# Substitutions in a minibinder against a bacterial cofactor biosynthesis protein

The starting design was a 65-residue minibinder that set one strand and its helix against a bacterial dinitrogenase iron-molybdenum cofactor biosynthesis domain-containing protein. All structures and outcomes here were computed, and none was measured in an assay.

Target sequence: MKIAVPLFGDRVSPHFGASSRILVIEALEGRMIHRGILHTGRGDGWQLARHLAALEIDVLVCNGIQRKHKEWLRHRGIEVLDNRRGAAEDLVTAFIISGR

Starting design: MKLKYRVTIELNDDGDFDIFIEVRKNGKLIAELEKKNFEPSEDMLEEIESFLNFAKYLLRVFEEQ

The predicted pose of the binder on its target:
């Protein structure tokens, strides 16, 4: 399972398309196996969405996201968990444990 | 034009290894990875290979045509 979080510092970015760094976590059997941060640089929500599709991300954890980007991602089999705030790694850890 | 990987391995206070990878393209940081509390074992090389494969996986976003 691949989980992505757009970052602002070490927290979830307030806006999906504004982030220049993406936390990517590989989880297996309820455990975090690998983690890394991509520095994608300045872009927009479509560029970020294409990166997530290219990475075959299973779950996006984010805060604000425009409906058009959320629908595009969902159509490609990416689950979108939006309106999430706080430390990005804590949110992923909670999701891996509880599915929420 | 050329990717530069910097791999740092540190012995932590618990007697385990922390492994860090930084990837740069033309001097610009494009990815950073970490694997903490890696215990040296008979499977050590397989775990390092798995981690390097994850780094390669992340870099596919930069392989646009």
């Amino acid at each position: 399972m691949k989980i992505a979080v757009p970052l602002f510092g070490d927290r979830v970015s307030p806006h999906f398309g504004a982030s220049s760094r993406i936390l990517v976590i590989e989880a297996l059997e309820g455990r975090m196996i690998h983690r890394g941060i991509l520095h994608t640089g300045r872009g927009d929500g479509w560029q970020l969405a294409r990166h997530l599709a290219a990475l075959e991300i299973d779950v996006l954890v984010c805060n604000g996201i425009q409906r058009k980007h959320k629908e595009w991602l969902r159509h490609r089999g990416i689950e979108v968990l939006d309106n999430r705030r706080g430390a990005a790694e804590d949110l992923v850890t909670a999701f891996i444990i509880s599915g929420r | 034009m050329k990717l530069k990987y910097r791999v740092t391995i540190e012995l932590n206070d618990d007697g385990d290894f922390d492994i860090f990878i930084e990837v740069r393209k033309n001097g610009k940081l494009i990815a950073e990875l970490e694997k903490k509390n890696f215990e040296p074992s008979e499977d050590m090389l397989e775990e390092i290979e798995s981690f390097l494969n994850f780094a390669k996986y992340l870099l596919r976003v930069f392989e646009e045509q």

Target residues are always labelled as such; all others are the binder's. The binder's third strand paired with a target strand, through backbone hydrogen bonds from I30 to target H39 and from E32 to target I37. Along the helix, F54 and L58 covered the target's sheet around V24, while Y57, R60 and V61 reached the target's H51 to E56 stretch. Each variant was built on the best design so far, the incumbent, and compared with it.

1. The L29G/E34P variant was predicted to bind the target worse. Glycine gave up the packing on target H39, proline lost the salt bridge to target R35, and nearby E32 and K35 each lost a hydrogen bond. Both new residues generally suit strands poorly, so either could have been responsible.

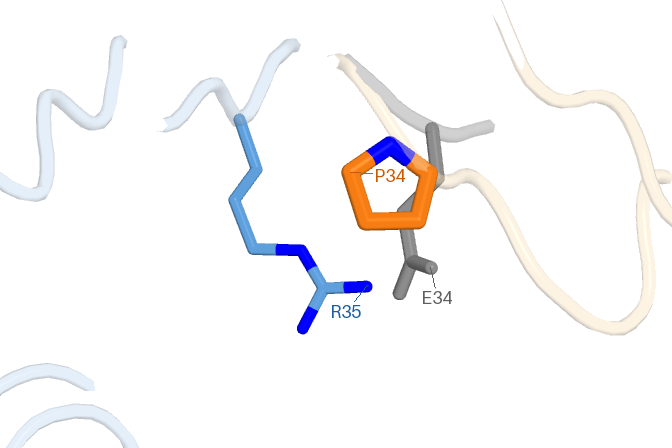
E34P beside target R35, with the old side chain in gray, the new one in orange and the target in blue. The close-ups each come from a single predicted structure, whose polar contacts are dashed; only those that persist from model to model count as bonds in the text.

2. With L29R and F62W included, the binder was expected to underperform the incumbent. R29 still lay against target H39, but W62, near the helix's end, only grazed target L38, where phenylalanine had packed. The two effects were not separated.

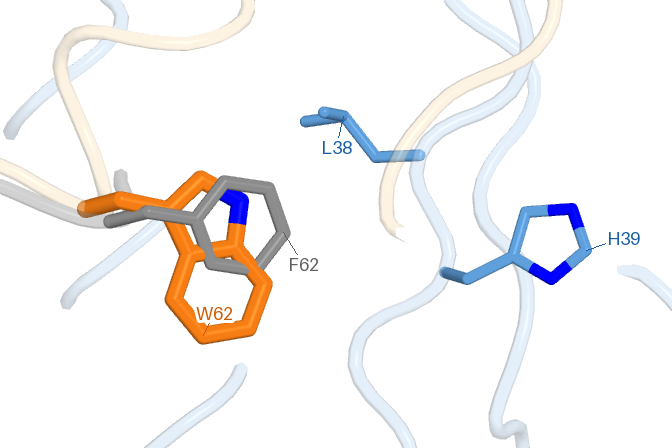
F62W with target L38 and H39.

3. The A31V/E34M variant's predicted affinity probably stayed level with the incumbent's. Strand position 31 remained in marginal contact, while methionine surrendered the salt bridge and packing with target R35. Either those contacts mattered little here or valine compensated.

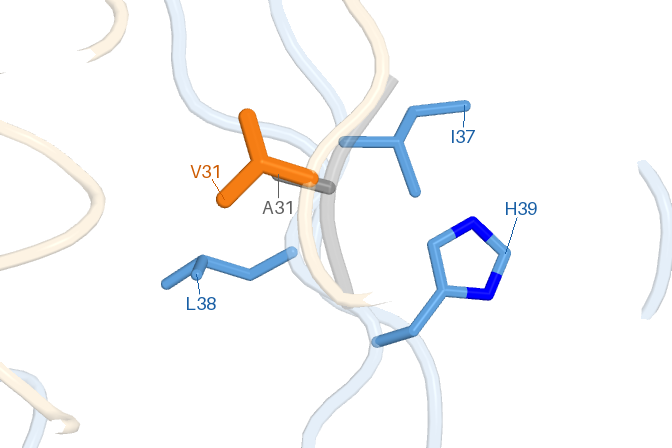
A31V with target I37, L38 and H39.

4. L33V was flagged as probably tighter than the incumbent in the prediction, and was carried forward. Leucine had packed on target G36; valine only brushed it, and K35 lost its hydrogen bond to the backbone of target I33. The contacts did not explain the gain, though valine's preference for strands might.

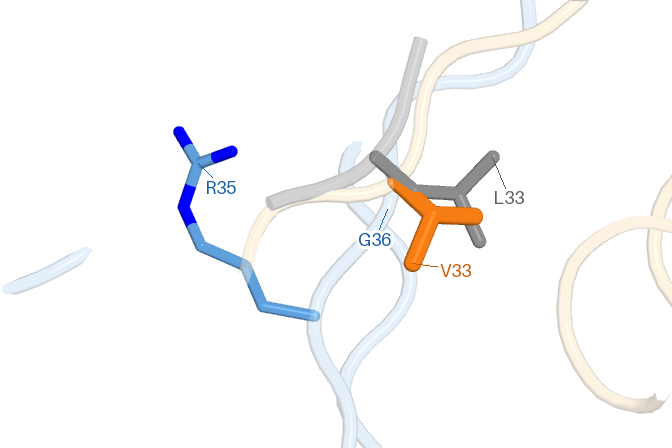
L33V with target R35 and G36.

5. I called I30V/A31V/E34D a predicted winner for binding, and all three strand substitutions were kept. V30 preserved the backbone bond to target H39, and V31 stayed peripheral. In the incumbent, E34 had held target R35 through the backbone alone; aspartate kept that bond and added a salt bridge. L58 also gained packing on target L55, while E32 lost packing on target I37. The charge pair plausibly helped, but was not isolated.

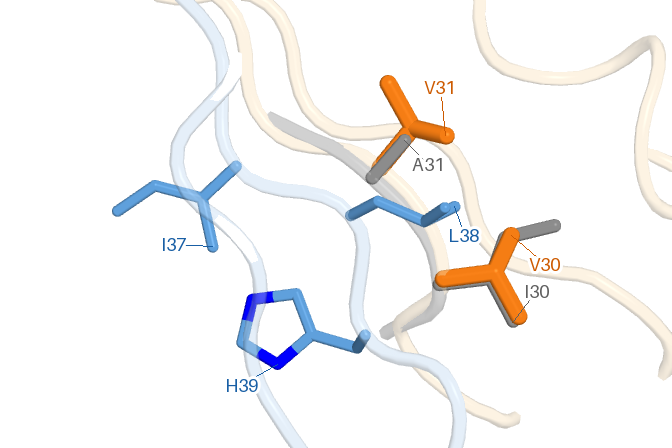
I30V and A31V with target I37, L38 and H39.

6. The L3M/K36A/Y57I variant was computed to bind worse. Positions 3 and 36 had no lasting target contact. On the helix, Y57 had rested against target K2 and L55 and hydrogen-bonded to the latter's backbone. Isoleucine, shorter and without a hydroxyl, scarcely reached either, and R60 lost its polar contacts too. That made Y57I the likeliest cause.

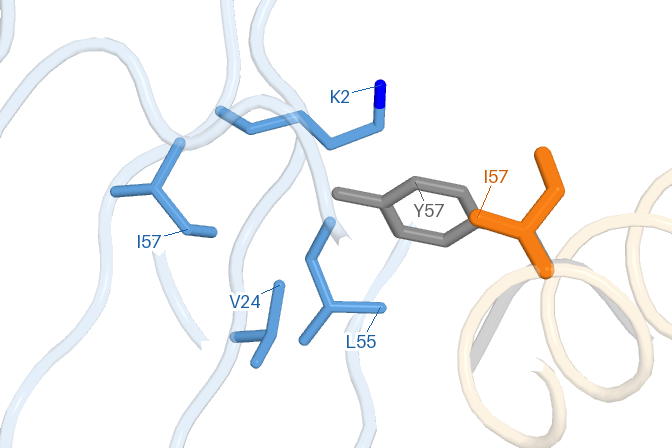
Y57I with target K2, V24, L55 and I57.

7. As long as it carried F54R, the binder was expected to fall far below the incumbent. The ring had packed from the helix onto target V24, H34 and R35. Arginine retained only target H34 and formed a salt bridge with target E26, apparently a poor exchange for nonpolar coverage of the sheet.

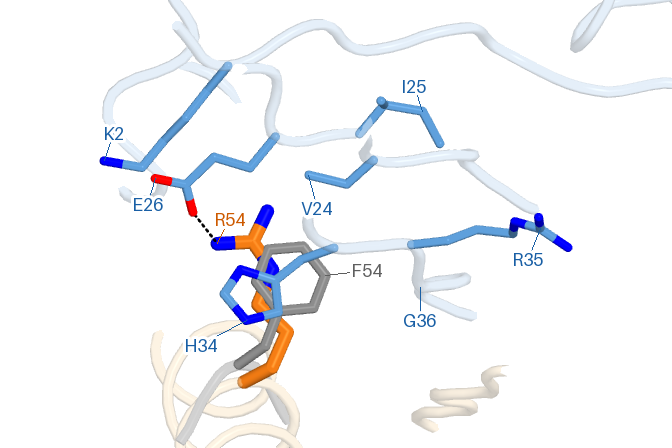
F54R with surrounding target residues, including V24, E26, H34 and R35.

8. The D16K variant's modelled affinity probably matched the incumbent's. Neither residue at this second-strand position steadily touched the target, consistent with a tolerated charge reversal.

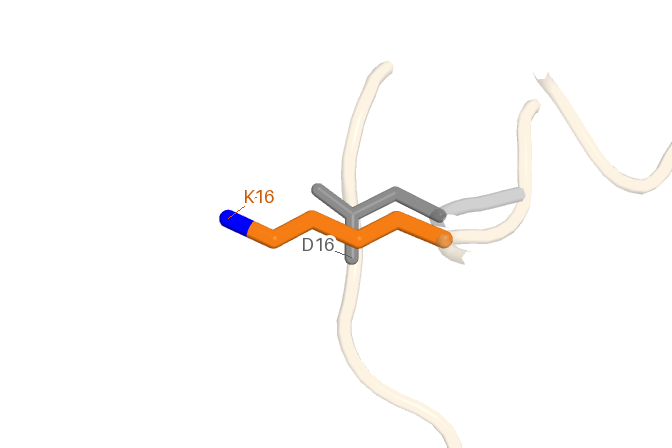
D16K, with no target residue near enough to draw.

9. E32Q/F54L was flagged in the prediction as probably far looser than the incumbent. Glutamine reproduced the contacts of E32 with target I37 and H39. Leucine held target H34 and R35 but lost target V24, and R60 traded its salt bridge to target E56 for packing on target L55. The visible changes lay on the helix, although the lost charge at 32 could also have mattered.

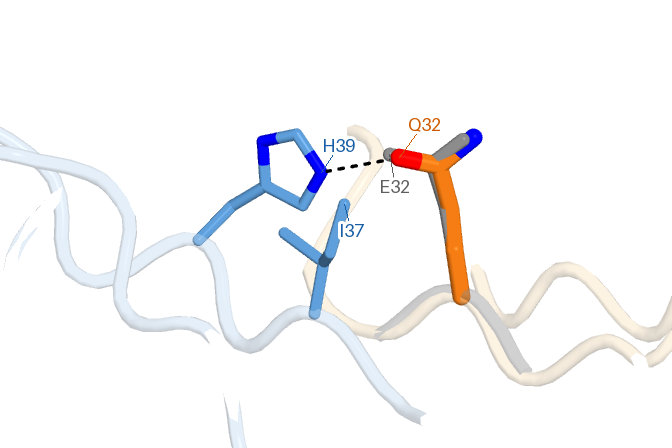
E32Q with target I37 and H39.

10. I rated V30A/F51M/F54I a predicted loser for binding. Alanine kept the backbone bond to target H39, methionine left target H34, and isoleucine lost target V24 and R35. R60 again gave up its salt bridge. A further setback without the F54 ring pointed to that position, though not conclusively.

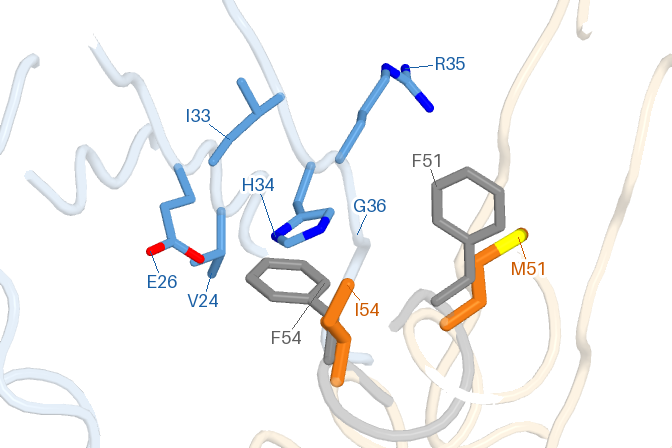
F54I and F51M with target residues including V24, H34 and R35.

11. The R60K variant was predicted to bind about as well as the incumbent. Lysine, late in the helix, kept the hydrogen bond to the backbone of target A54 but not the salt bridge to target E56, which therefore seemed dispensable.

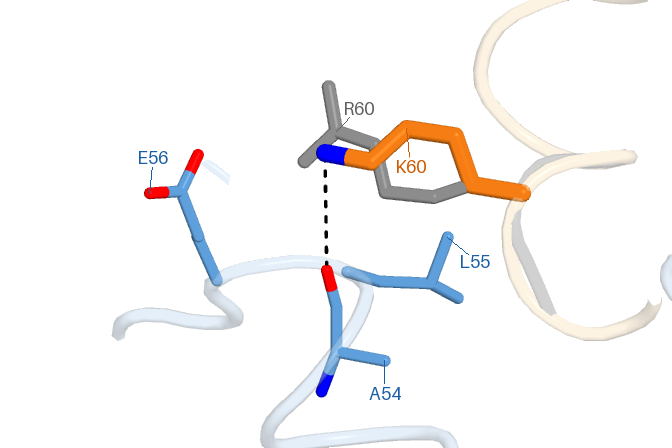
R60K with target A54, L55 and E56.

12. With R60G in place, the binder was expected to track the incumbent closely. Glycine lost both the hydrogen bond and the salt bridge. These polar contacts evidently added little, perhaps because water competes for such partners.

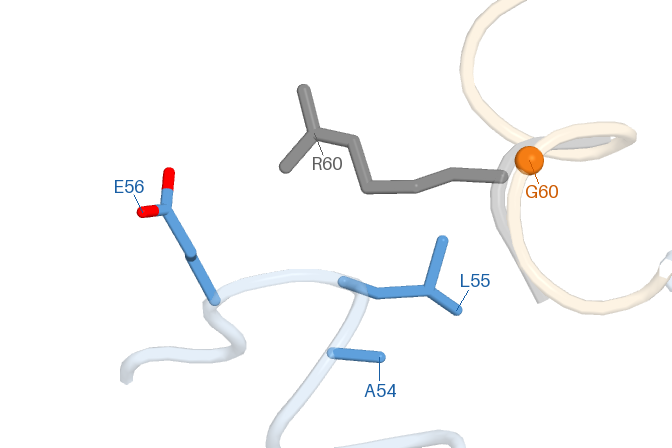
R60G with target A54, L55 and E56.

13. The F54L variant's computed affinity probably sank below the incumbent's. Leucine packed on target E26, H34 and R35 but missed target V24. The R60 salt bridge also disappeared, but variants 11 and 12 had tolerated that, leaving the missing ring as the better explanation. The larger drop in variant 9 suggested that E32Q had added a cost there.

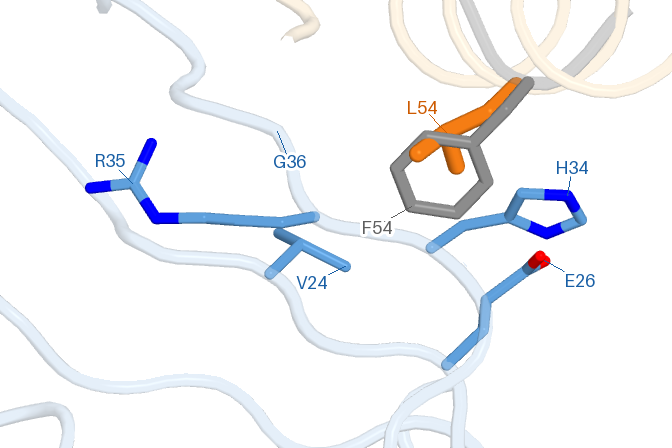
F54L with target V24, E26, H34, R35 and G36.

14. F62W/E64L was flagged as probably indistinguishable from the incumbent in predicted binding. Tryptophan again loosened the contact with target L38, and loop position 64 went from skimming target H51 to skimming target A54. This hinted that L29R had been the liability in variant 2, although the backgrounds differed.

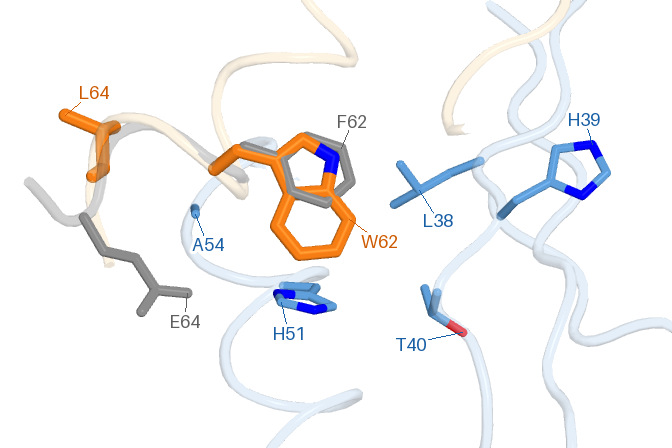
F62W and E64L with target L38, H39, T40, H51 and A54.

15. I judged E32W/Y57V/R60K a loser for modelled binding. W32 kept the backbone pairing with target I37 but lost the hydrogen bond and packing with target H39. V57 hardly reached target K2 or L55, L58 slipped off target L55, and K60 only brushed target A54. Since R60K alone had been neutral, positions 32 and 57 were the likelier causes.

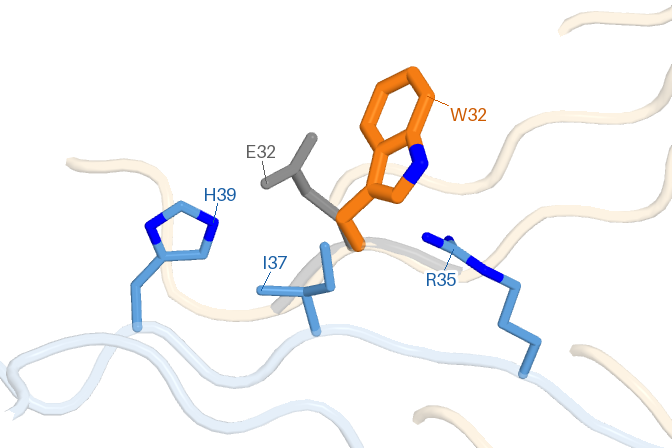
E32W with target R35, I37 and H39.

16. The E42D/F51M variant was predicted to bind better, and became the incumbent. Loop position 42 had no steady target contact before or after, and methionine only grazed target H34, on which F51 had packed. The contacts offered no explanation, and neither substitution could be credited alone. The result did make F51M a less likely culprit in variant 10.

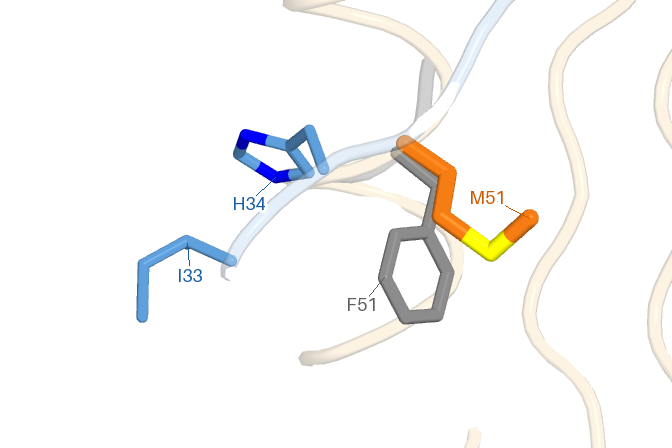
F51M with target I33 and H34.

17. With F54R and V61L included, the binder was expected to underperform the incumbent by a wide margin. L61 preserved valine's packing on target L38, H51 and L55. R54 gained polar bonds to target E26 and H34 but lost target V24 and R35, while L58 left target G36. As in variant 7, new polar contacts seemed unable to replace the ring.

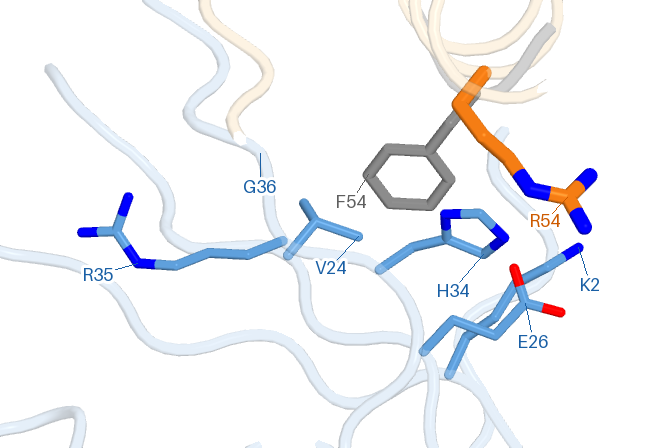
F54R with target K2, V24, E26, H34, R35 and G36.

18. The V31L/V33R variant's predicted affinity probably fell far below the incumbent's. Both larger strand residues made more contact than the valines had: L31 with target L38, and R33 with target H34 and R35. Despite further packing gains elsewhere, D34 lost its backbone bond to target R35, F54 left target V24, and L58 left target G36. The added bulk may have wedged the central interface apart.

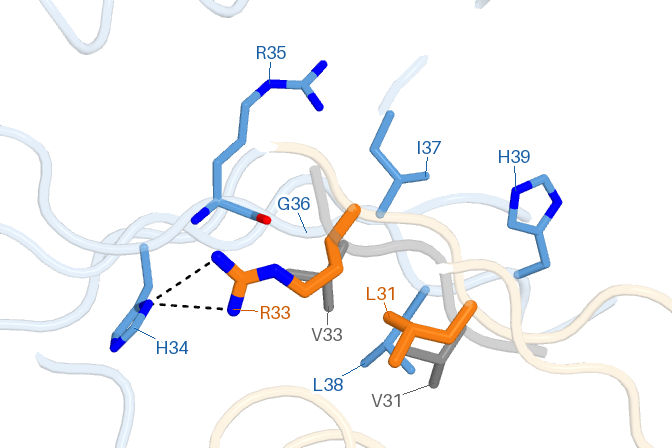
V33R and V31L with target H34 through H39.

19. R24F/R60K was flagged as probably no different from the incumbent in computed binding. Position 24, on the second strand, stayed out of steady contact, and K60 kept the bond to target A54 without the salt bridge. Neither substitution was retained.

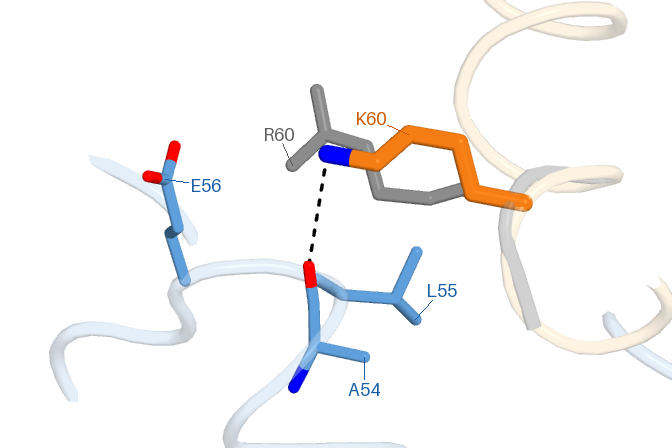
R60K beside target A54, L55 and E56.

The best design overall was variant 16, carrying I30V, A31V, L33V, E34D, E42D and F51M. It was predicted to bind far better than the start, with a confidently modelled interface.

Final design: MKLKYRVTIELNDDGDFDIFIEVRKNGKLVVEVDKKNFEPSDDMLEEIESMLNFAKYLLRVFEEQ

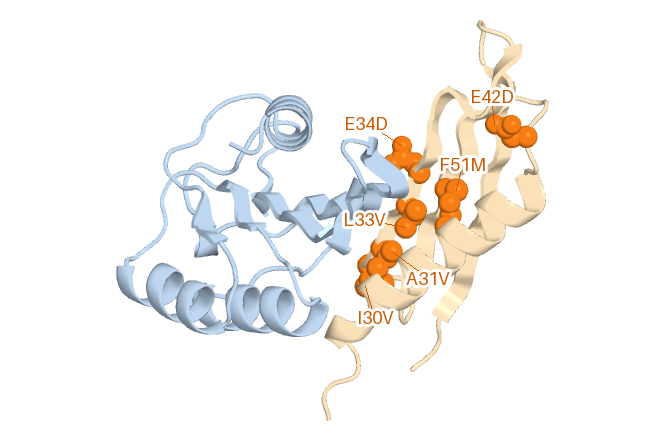
The final complex, with the target in pale blue, the binder in pale orange and the side chains changed from the start as orange spheres.

Against this target, the predictions favored a strand paired through the backbone at positions 30, 32 and 34 with target H39, I37 and R35. They preferred compact valine at 33 and, as a group, valines at 30 and 31 with aspartate at 34 facing target R35. Glutamate at 32, beside target H39, appeared worth keeping.

On the helix, they most clearly favored phenylalanine at 54, over target V24, H34 and R35, and probably tyrosine at 57, against target K2 and L55. Nonpolar L58 and V61 completed that surface, though neither was tested alone, while position 60 tolerated even glycine. The predictions argued against arginine or aliphatic residues at 54, bulky residues at 31 and 33 together, and glycine combined with proline in the pairing strand. Extra contacts were not favored when they came at the expense of F54's packing or the strand's backbone bonds.